Reading substitutions in a minibinder against heat shock protein 15

The target, heat shock protein 15, has this sequence: MDTQRIDKWLWCARFFKTRSLAADAVRGGRALINGQRVKPARTLQPGDTVTVRNPPFEQELTVVALAPSRRSATQARTLYEESPASLARRESLKLQLDAQPQPLRQSEGKLSKRDRRSFEKIRRGQ

The starting design is an 80-residue minibinder: MSEEEKIEEIIELMIEDIEDKVKEIAQLPKSEYAGLIRESLIELRDEVREDFKHRDPALGEVVFEFLKGVFMGLAKKYLQ

Predicted complex (target, then binder):
């Protein structure tokens, strides 16, 4: 096997849970080959660079090998190498996000019970 | 692309992936076939359920039964 569709390769490498999600990501420009947007059927080969955007994270990968089917997570990691710079940027961003306050997650969304009371107070002009 | 066309594309890709998986299993010792088939069907079910959980979970179960039939038919053909 000399080449493989990017959507299948991404799924085999376990960047996406399903084949359909991988194809959607490629179609939506969230996976690039050598910096260029491509169609899901576009083939890649060992040595190609793949960029995967899973906001807020981005990974820059070199294709090491191809796989005829999706295998274990350990085997999937043998298919690529992430650039050291890409890994460092992603880890720095993760630390940044973990340090963020978590003020609105528990009350985020529409009208929680507490938010409803606050809204009603404002509406009454008090 | 219509939602029906997207579903048809997903099914066609999964059929191709199933064939590739069965052919890969065929290259392994026969003693591993039963376990690998079981694992593959579990993963297939999980994948179909993930794809259909926000679309139509009931349709997902129908699609899984169809794809399971495809898997078992190919297994009968290639894993003798």
């Amino acid at each position: 096997m000399d080449t493989q569709r990017i959507d299948k390769w991404l799924w085999c490498a376990r960047f996406f849970k399903t084949r359909s999600l991988a194809a959607d990501a490629v179609r939506g420009g969230r996976a690039l080959i050598n910096g260029q947007r491509v169609k899901p059927a576009r083939t890649l080969q060992p040595g190609d660079t793949v960029t995967v955007r899973n906001p807020p994270f981005e990974q820059e990968l070199t294709v090491v090998a191809l796989a005829p089917s999706r295998r274990s997570a350990t085997q999937a990691r043998t298919l690529y190498e992430e650039s050291p710079a890409s890994l460092a940027r992603r880890e720095s961003l993760k630390l940044q996000l973990d340090a963020q306050p978590q003020p609105l997650r528990q009350s985020e969304g529409k009208l929680s019970k507490r938010d409803r009371r606050s809204f009603e107070k404002i509406r009454r002009g008090q | 692309m219509s939602e029906e066309e997207k579903i048809e594309e997903i099914i066609e890709l999964m059929i191709e992936d199933i064939e590739d998986k069965v052919k890969e299993i065929a290259q392994l010792p026969k003693s591993e076939y039963a376990g690998l088939i079981r694992e593959s069907l579990i993963e297939l079910r999980d994948e179909v359920r993930e794809d259909f959980k926000h679309r139509d979970p009931a349709l997902g179960e129908v699609v899984f039964e169809f794809l399971k039939g495809v898997f078992m038919g190919l297994a009968k053909k290639y894993l003798q």

The target site is rich in positive charge, with Lys8 and Arg19 on helices near Trp11 and Ser20, and loops bearing Thr18, Ser69, Arg70 and Arg71. The binder meets it with two helices, the first carrying positions 10 to 24 of the interface and the second positions 47 to 51. Every structure and outcome here is a computed prediction, with no laboratory measurement behind it. Each design alters the best binder so far, called the working design.

Bearing the Leu13 to Trp substitution, the binder is predicted to bind much less strongly. Leu13 rests against target Arg5 and Arg19, whereas the Trp variant has no reliable modelled placement. The large indole may simply not fit, and Leu stays.

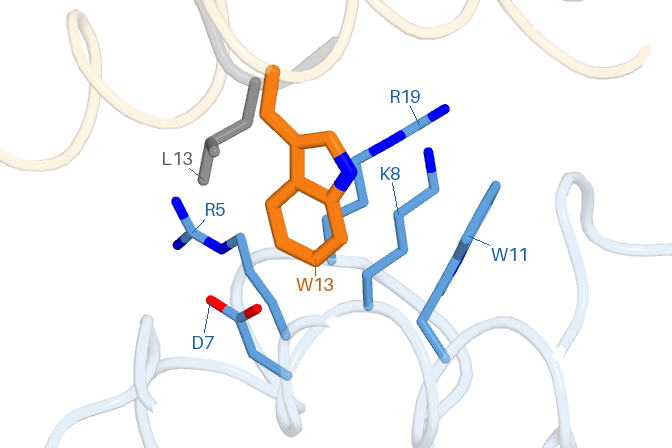
Leu13 to Trp near target Arg5, Trp11 and Arg19, with the old side chain gray, the new one orange and target residues blue. These views use one predicted model apiece and draw its polar contacts as dashes; the text counts only contacts that most of the models share.

The binder combining Ile10 to Asn, Lys21 to Ala and Arg55 to Phe falls far behind the working design in predicted binding. Ile10 lies against target Ser20, Lys21 touches target Ser69 and hydrogen-bonds to the Arg70 backbone, and Arg55, in a loop, has no lasting partner. The variant cannot be placed with confidence, and no single substitution can be blamed. All are dropped.

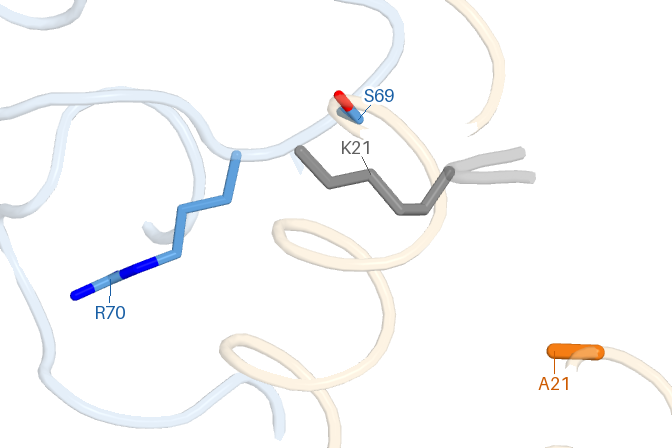
Lys21 to Ala beside target Ser69 and Arg70.

Glu47 to Arg is expected to leave binding about as it is. Glu47 touches target Trp11 and Thr18 and hydrogen-bonds to the Arg19 backbone; Arg keeps only Trp11. Elsewhere, binder Ile10 leaves target Ser20, while binder Lys6 bonds to Ser20 and Asp24 but nears the like-charged Arg27. Gains and losses may cancel, and Glu is retained.

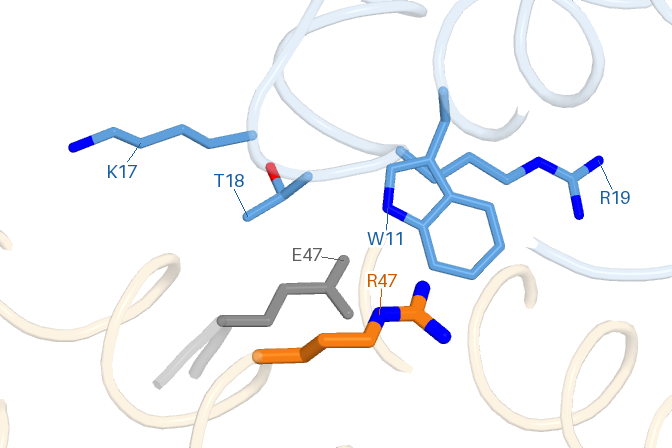
Glu47 to Arg among target Trp11, Lys17, Thr18 and Arg19.

When Glu47 changes to Thr instead, predicted affinity falls. Thr touches target Thr18 but loses both Trp11 and the Arg19 backbone bond. Since Arg also gives up that bond and is tolerated, a side chain long enough to reach Trp11 may be what counts. Glu stays.

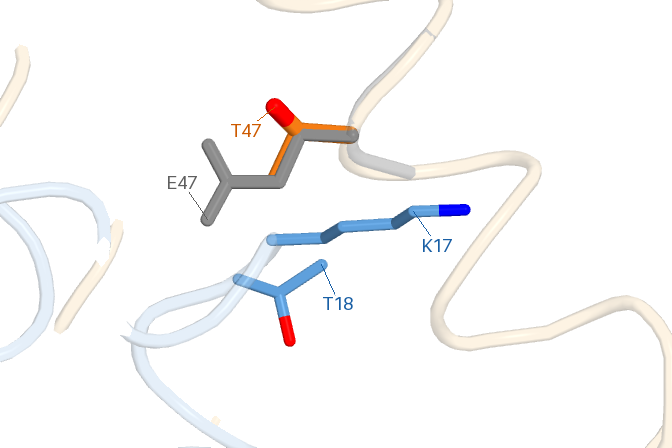
Glu47 to Thr beside target Lys17 and Thr18.

Once Glu24 to Leu is introduced, the modelled interaction weakens. Glu24 hydrogen-bonds to target Ser69 and forms a salt bridge with Arg71. Leu can do neither, and leans on target Pro68 as the binder shifts. That greasy contact appears to be a poor replacement, and Leu is not kept.

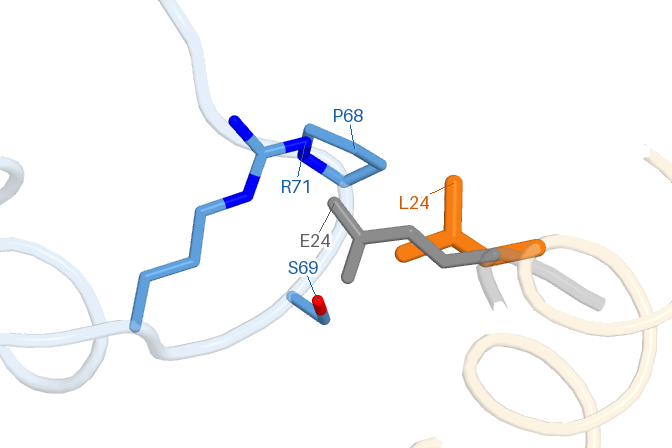
Glu24 to Leu near target Pro68, Ser69 and Arg71.

For the Asp17 to Tyr variant, computed binding strength shrinks sharply. Asp17 sits against target Trp11 and pairs with both Lys8 and Arg19; with Tyr, no dependable complex emerges. A bulky neutral ring probably cannot stand in for a compact acid between positive charges, so Asp remains.

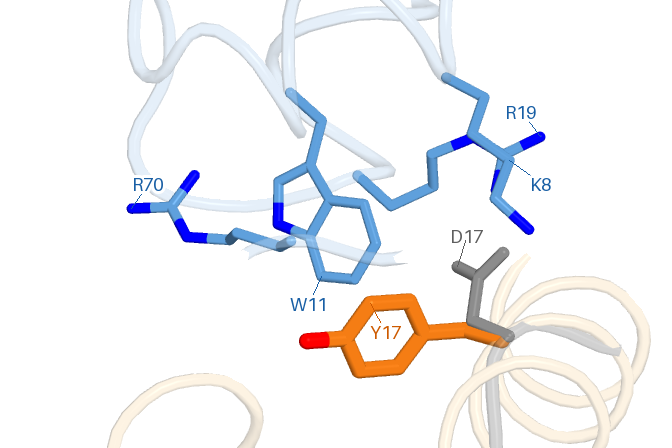
Asp17 to Tyr among target Lys8, Trp11, Arg19 and Arg70.

With Asp20 changed to Glu, the binder is predicted to hold the target less strongly. The salt bridge from Asp20 to target Lys8 gives way to glancing contact with Lys8 and Pro68. The binder shifts, and its Glu43 gains a salt bridge to target Arg14. The charge is unchanged, which suggests that the extra methylene spoils the geometry. Asp is retained.

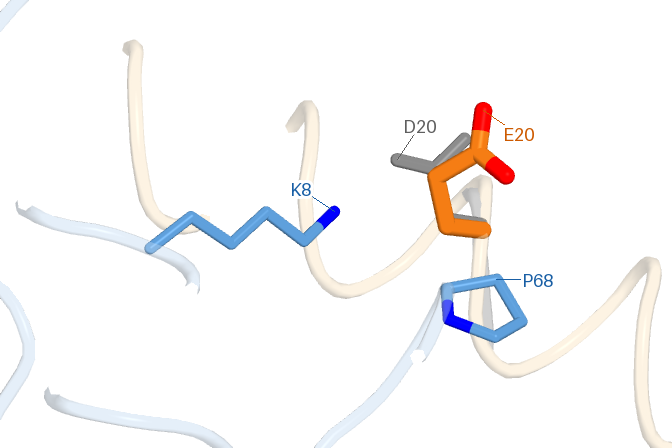
Asp20 to Glu beside target Lys8 and Pro68.

The binder bearing Asp20 to Trp greatly underperforms the working design in the prediction. Trp has no charge to offer target Lys8, and the binder's position becomes uncertain. Together with the Glu result, this points to a need for a short acid. The starting sequence is still the working design.

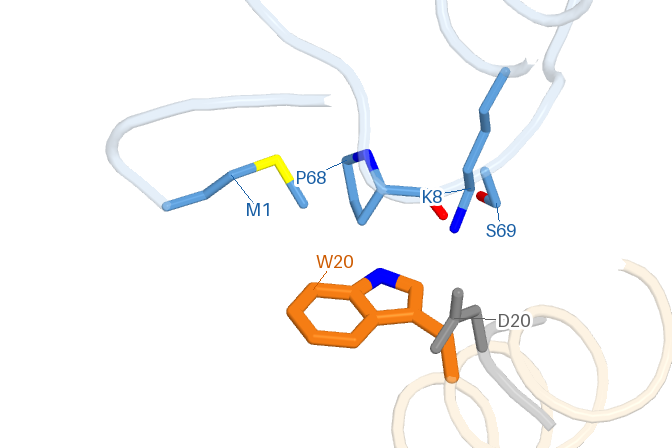
Asp20 to Trp near target Lys8, Pro68 and Ser69.

Glu24 to Tyr is expected to improve binding. The bonds to target Ser69 and Arg71 disappear, the binder shifts, and the ring lies against Arg71. Aromatic rings can associate favorably with arginine's flat, charged end, which may explain why Tyr fares better than Leu, which misses Arg71. This variant becomes the working design.

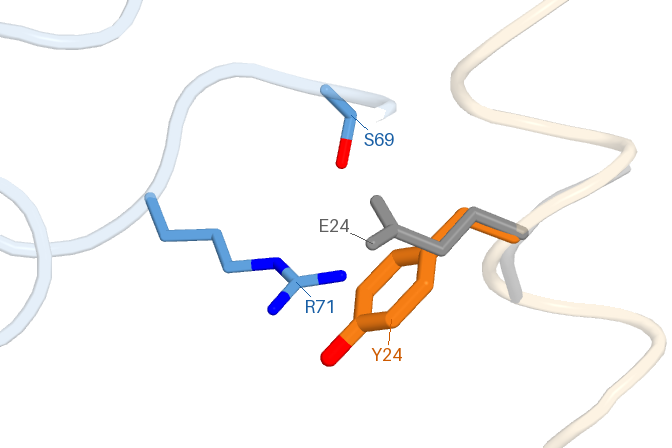
Glu24 to Tyr beside target Ser69 and Arg71.

Leu13 to Phe, Tyr24 to Glu and Ser31 to Lys modify the binder together, and its predicted affinity rises. Leu13 by now touches only target Arg19, whereas Phe spreads across Arg19, Ser20 and Ala23. Glu24 trades the ring contact for its original bonds to target Ser69 and Arg71. Position 31, on the second helix, has no stable partner before or after. The binder shifts again, and this comparison cannot divide the credit. All three are carried forward.

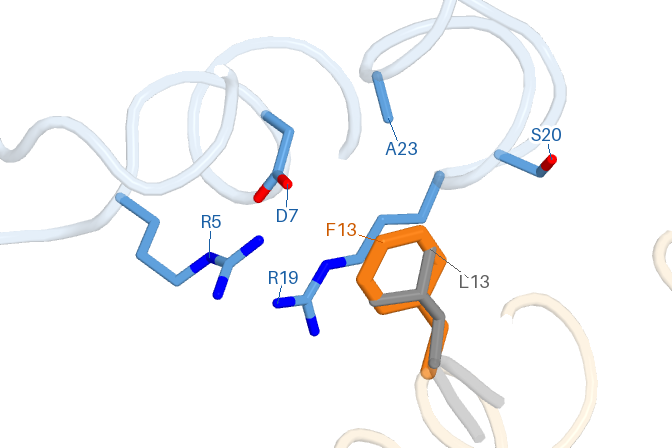
Leu13 to Phe near target Arg19, Ser20 and Ala23.

Once Met1 to Arg is introduced, the predicted interaction persists essentially unaltered. Met1, at the binder's tip, only brushes target Arg27, and Arg puts a like charge near it. A flexible, exposed terminus can probably absorb that repulsion. The working design keeps Met.

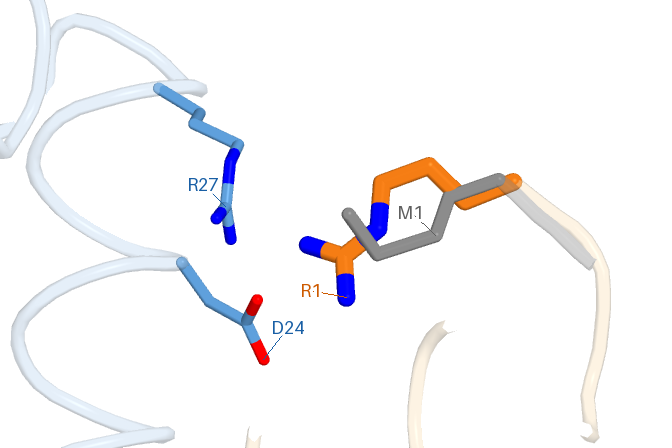
Met1 to Arg near target Asp24 and Arg27.

For the Glu16 to Leu variant, expected binding strength drops steeply. In the working design, Glu16 on the first helix forms a salt bridge with target Arg19; with Leu, the model finds no convincing arrangement. Arg19 seems to need this acid as well as binder Asp17, and Glu stays.

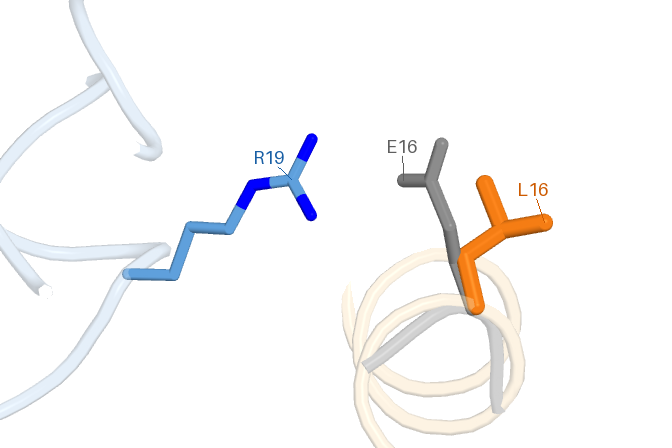
Glu16 to Leu beside target Arg19.

Carrying Glu8 to Lys in its first helix, the binder is predicted to bind more strongly. Neither side chain makes lasting contact with the target, although the binder shifts and its Glu50 comes to rest on target Leu21. The effect is presumably indirect, and the contacts do not establish its cause. Lys at position 8 joins the working design.

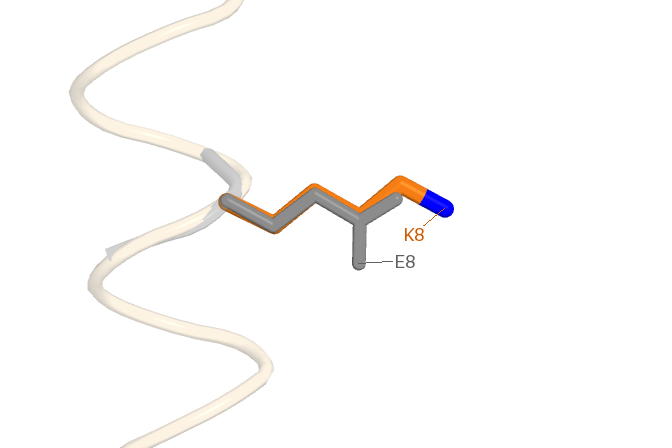
Glu8 to Lys on the binder, with no target residue close enough to be drawn.

The binder bearing Ile10 to Arg trails the working design in computed binding. Both side chains merely graze target Ser20, so the visible changes lie elsewhere. Binder Glu47 recovers its bond to the target Arg19 backbone, but binder Lys6 loses its bonds to target Ser20 and Asp24 and leaves Arg27. A second positive side chain one helical turn away may displace Lys6. Ile is kept.

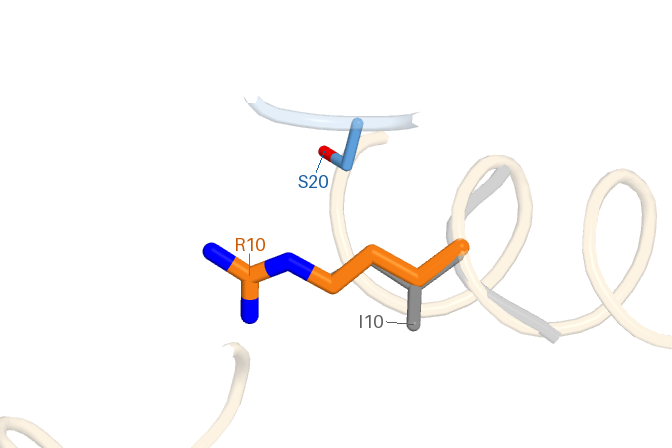
Ile10 to Arg beside target Ser20.

Phe13 to Leu is expected to weaken binding. Leu holds on to target Arg19 but gives up Ser20 and Ala23. Binder Ile10 settles against Ser20 as binder Lys6 loses its hydrogen bond there, and binder Glu47 regains the Arg19 backbone. This reversal isolates position 13 and supports a real contribution from Phe, which apparently covers a patch that Leu underfills and Trp may overcrowd. Phe remains.

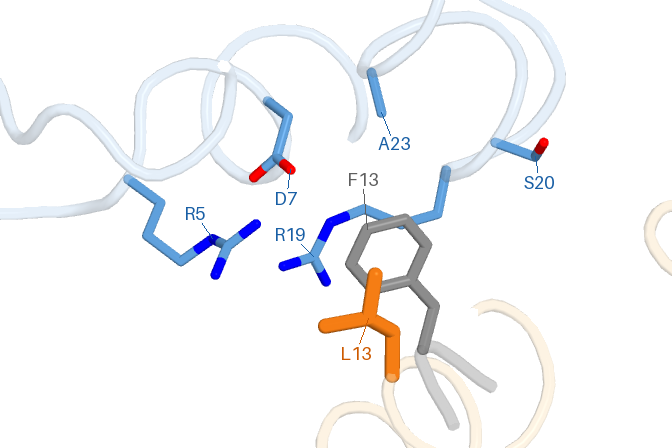
Phe13 to Leu near target Arg19, Ser20 and Ala23.

With Glu24 replaced by His, predicted affinity holds roughly steady. His lies against target Arg71 and hydrogen-bonds to it, replacing the salt bridge, while both position 24 and binder Lys21 lose their hydrogen bonds to target Ser69. As with Tyr, engaging Arg71 seems to matter more than carrying a charge. Glu is left in place.

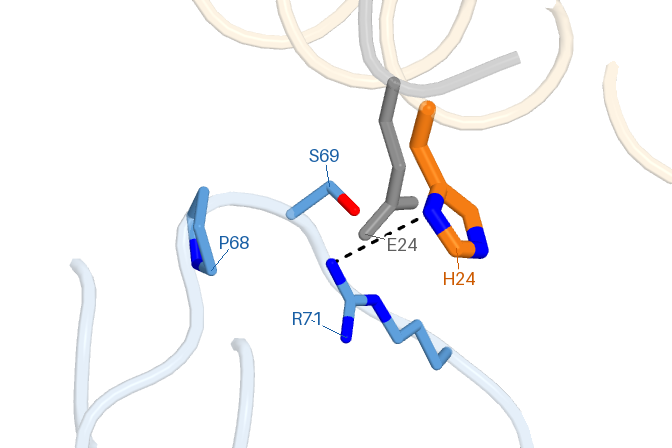
Glu24 to His near target Pro68, Ser69 and Arg71.

The best design overall differs from the start by Glu8 to Lys, Leu13 to Phe and Ser31 to Lys. Its interface is modelled with confidence, and its predicted binding is far better than that of the starting design.

Its sequence is: MSEEEKIKEIIEFMIEDIEDKVKEIAQLPKKEYAGLIRESLIELRDEVREDFKHRDPALGEVVFEFLKGVFMGLAKKYLQ

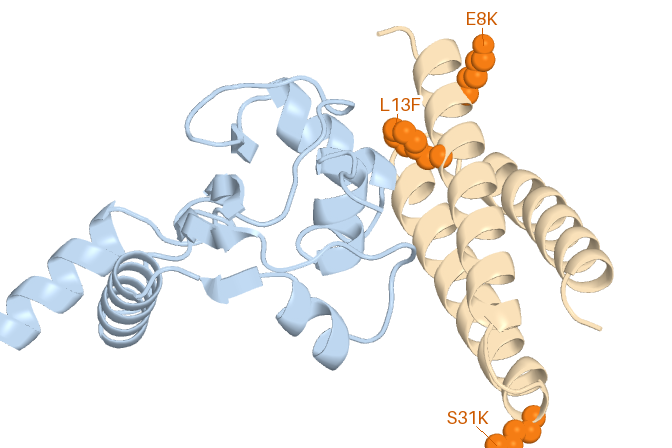
The whole final complex, with the target pale blue, the binder pale orange and the side chains that differ from the start as orange spheres.

For this target, the predictions favor a row of acids on the binder's first helix: Glu16 facing target Arg19, Asp17 between target Lys8 and Arg19, and a short Asp20 paired with Lys8. Beside them, position 13 does best with Phe, lying across target Arg19, Ser20 and Ala23. Position 24 needs a side chain that engages target Arg71, which Glu, Tyr and His all do. On the second helix, position 47 seems to need the length to reach target Trp11.

Other modelled contacts complete the interface, though none is tested by a single substitution. Binder Lys6 and Glu9 pair with target Asp24 and Arg27, and binder Lys21 bonds to target Ser69 and the Arg70 backbone. Binder Glu43, Glu50 and Asp51 meet target Arg14, Lys17 and Thr18, respectively. Away from the interface, Lys is favored over Glu at binder position 8 for unclear reasons, while the contribution of Lys31 is unknown.

The predictions argue against swapping the acids at binder positions 16, 17 and 20 for hydrophobic or bulky groups, and even against lengthening Asp20 to Glu. They also disfavor Arg at 10, Trp at 13, Leu at 24 and Thr at 47.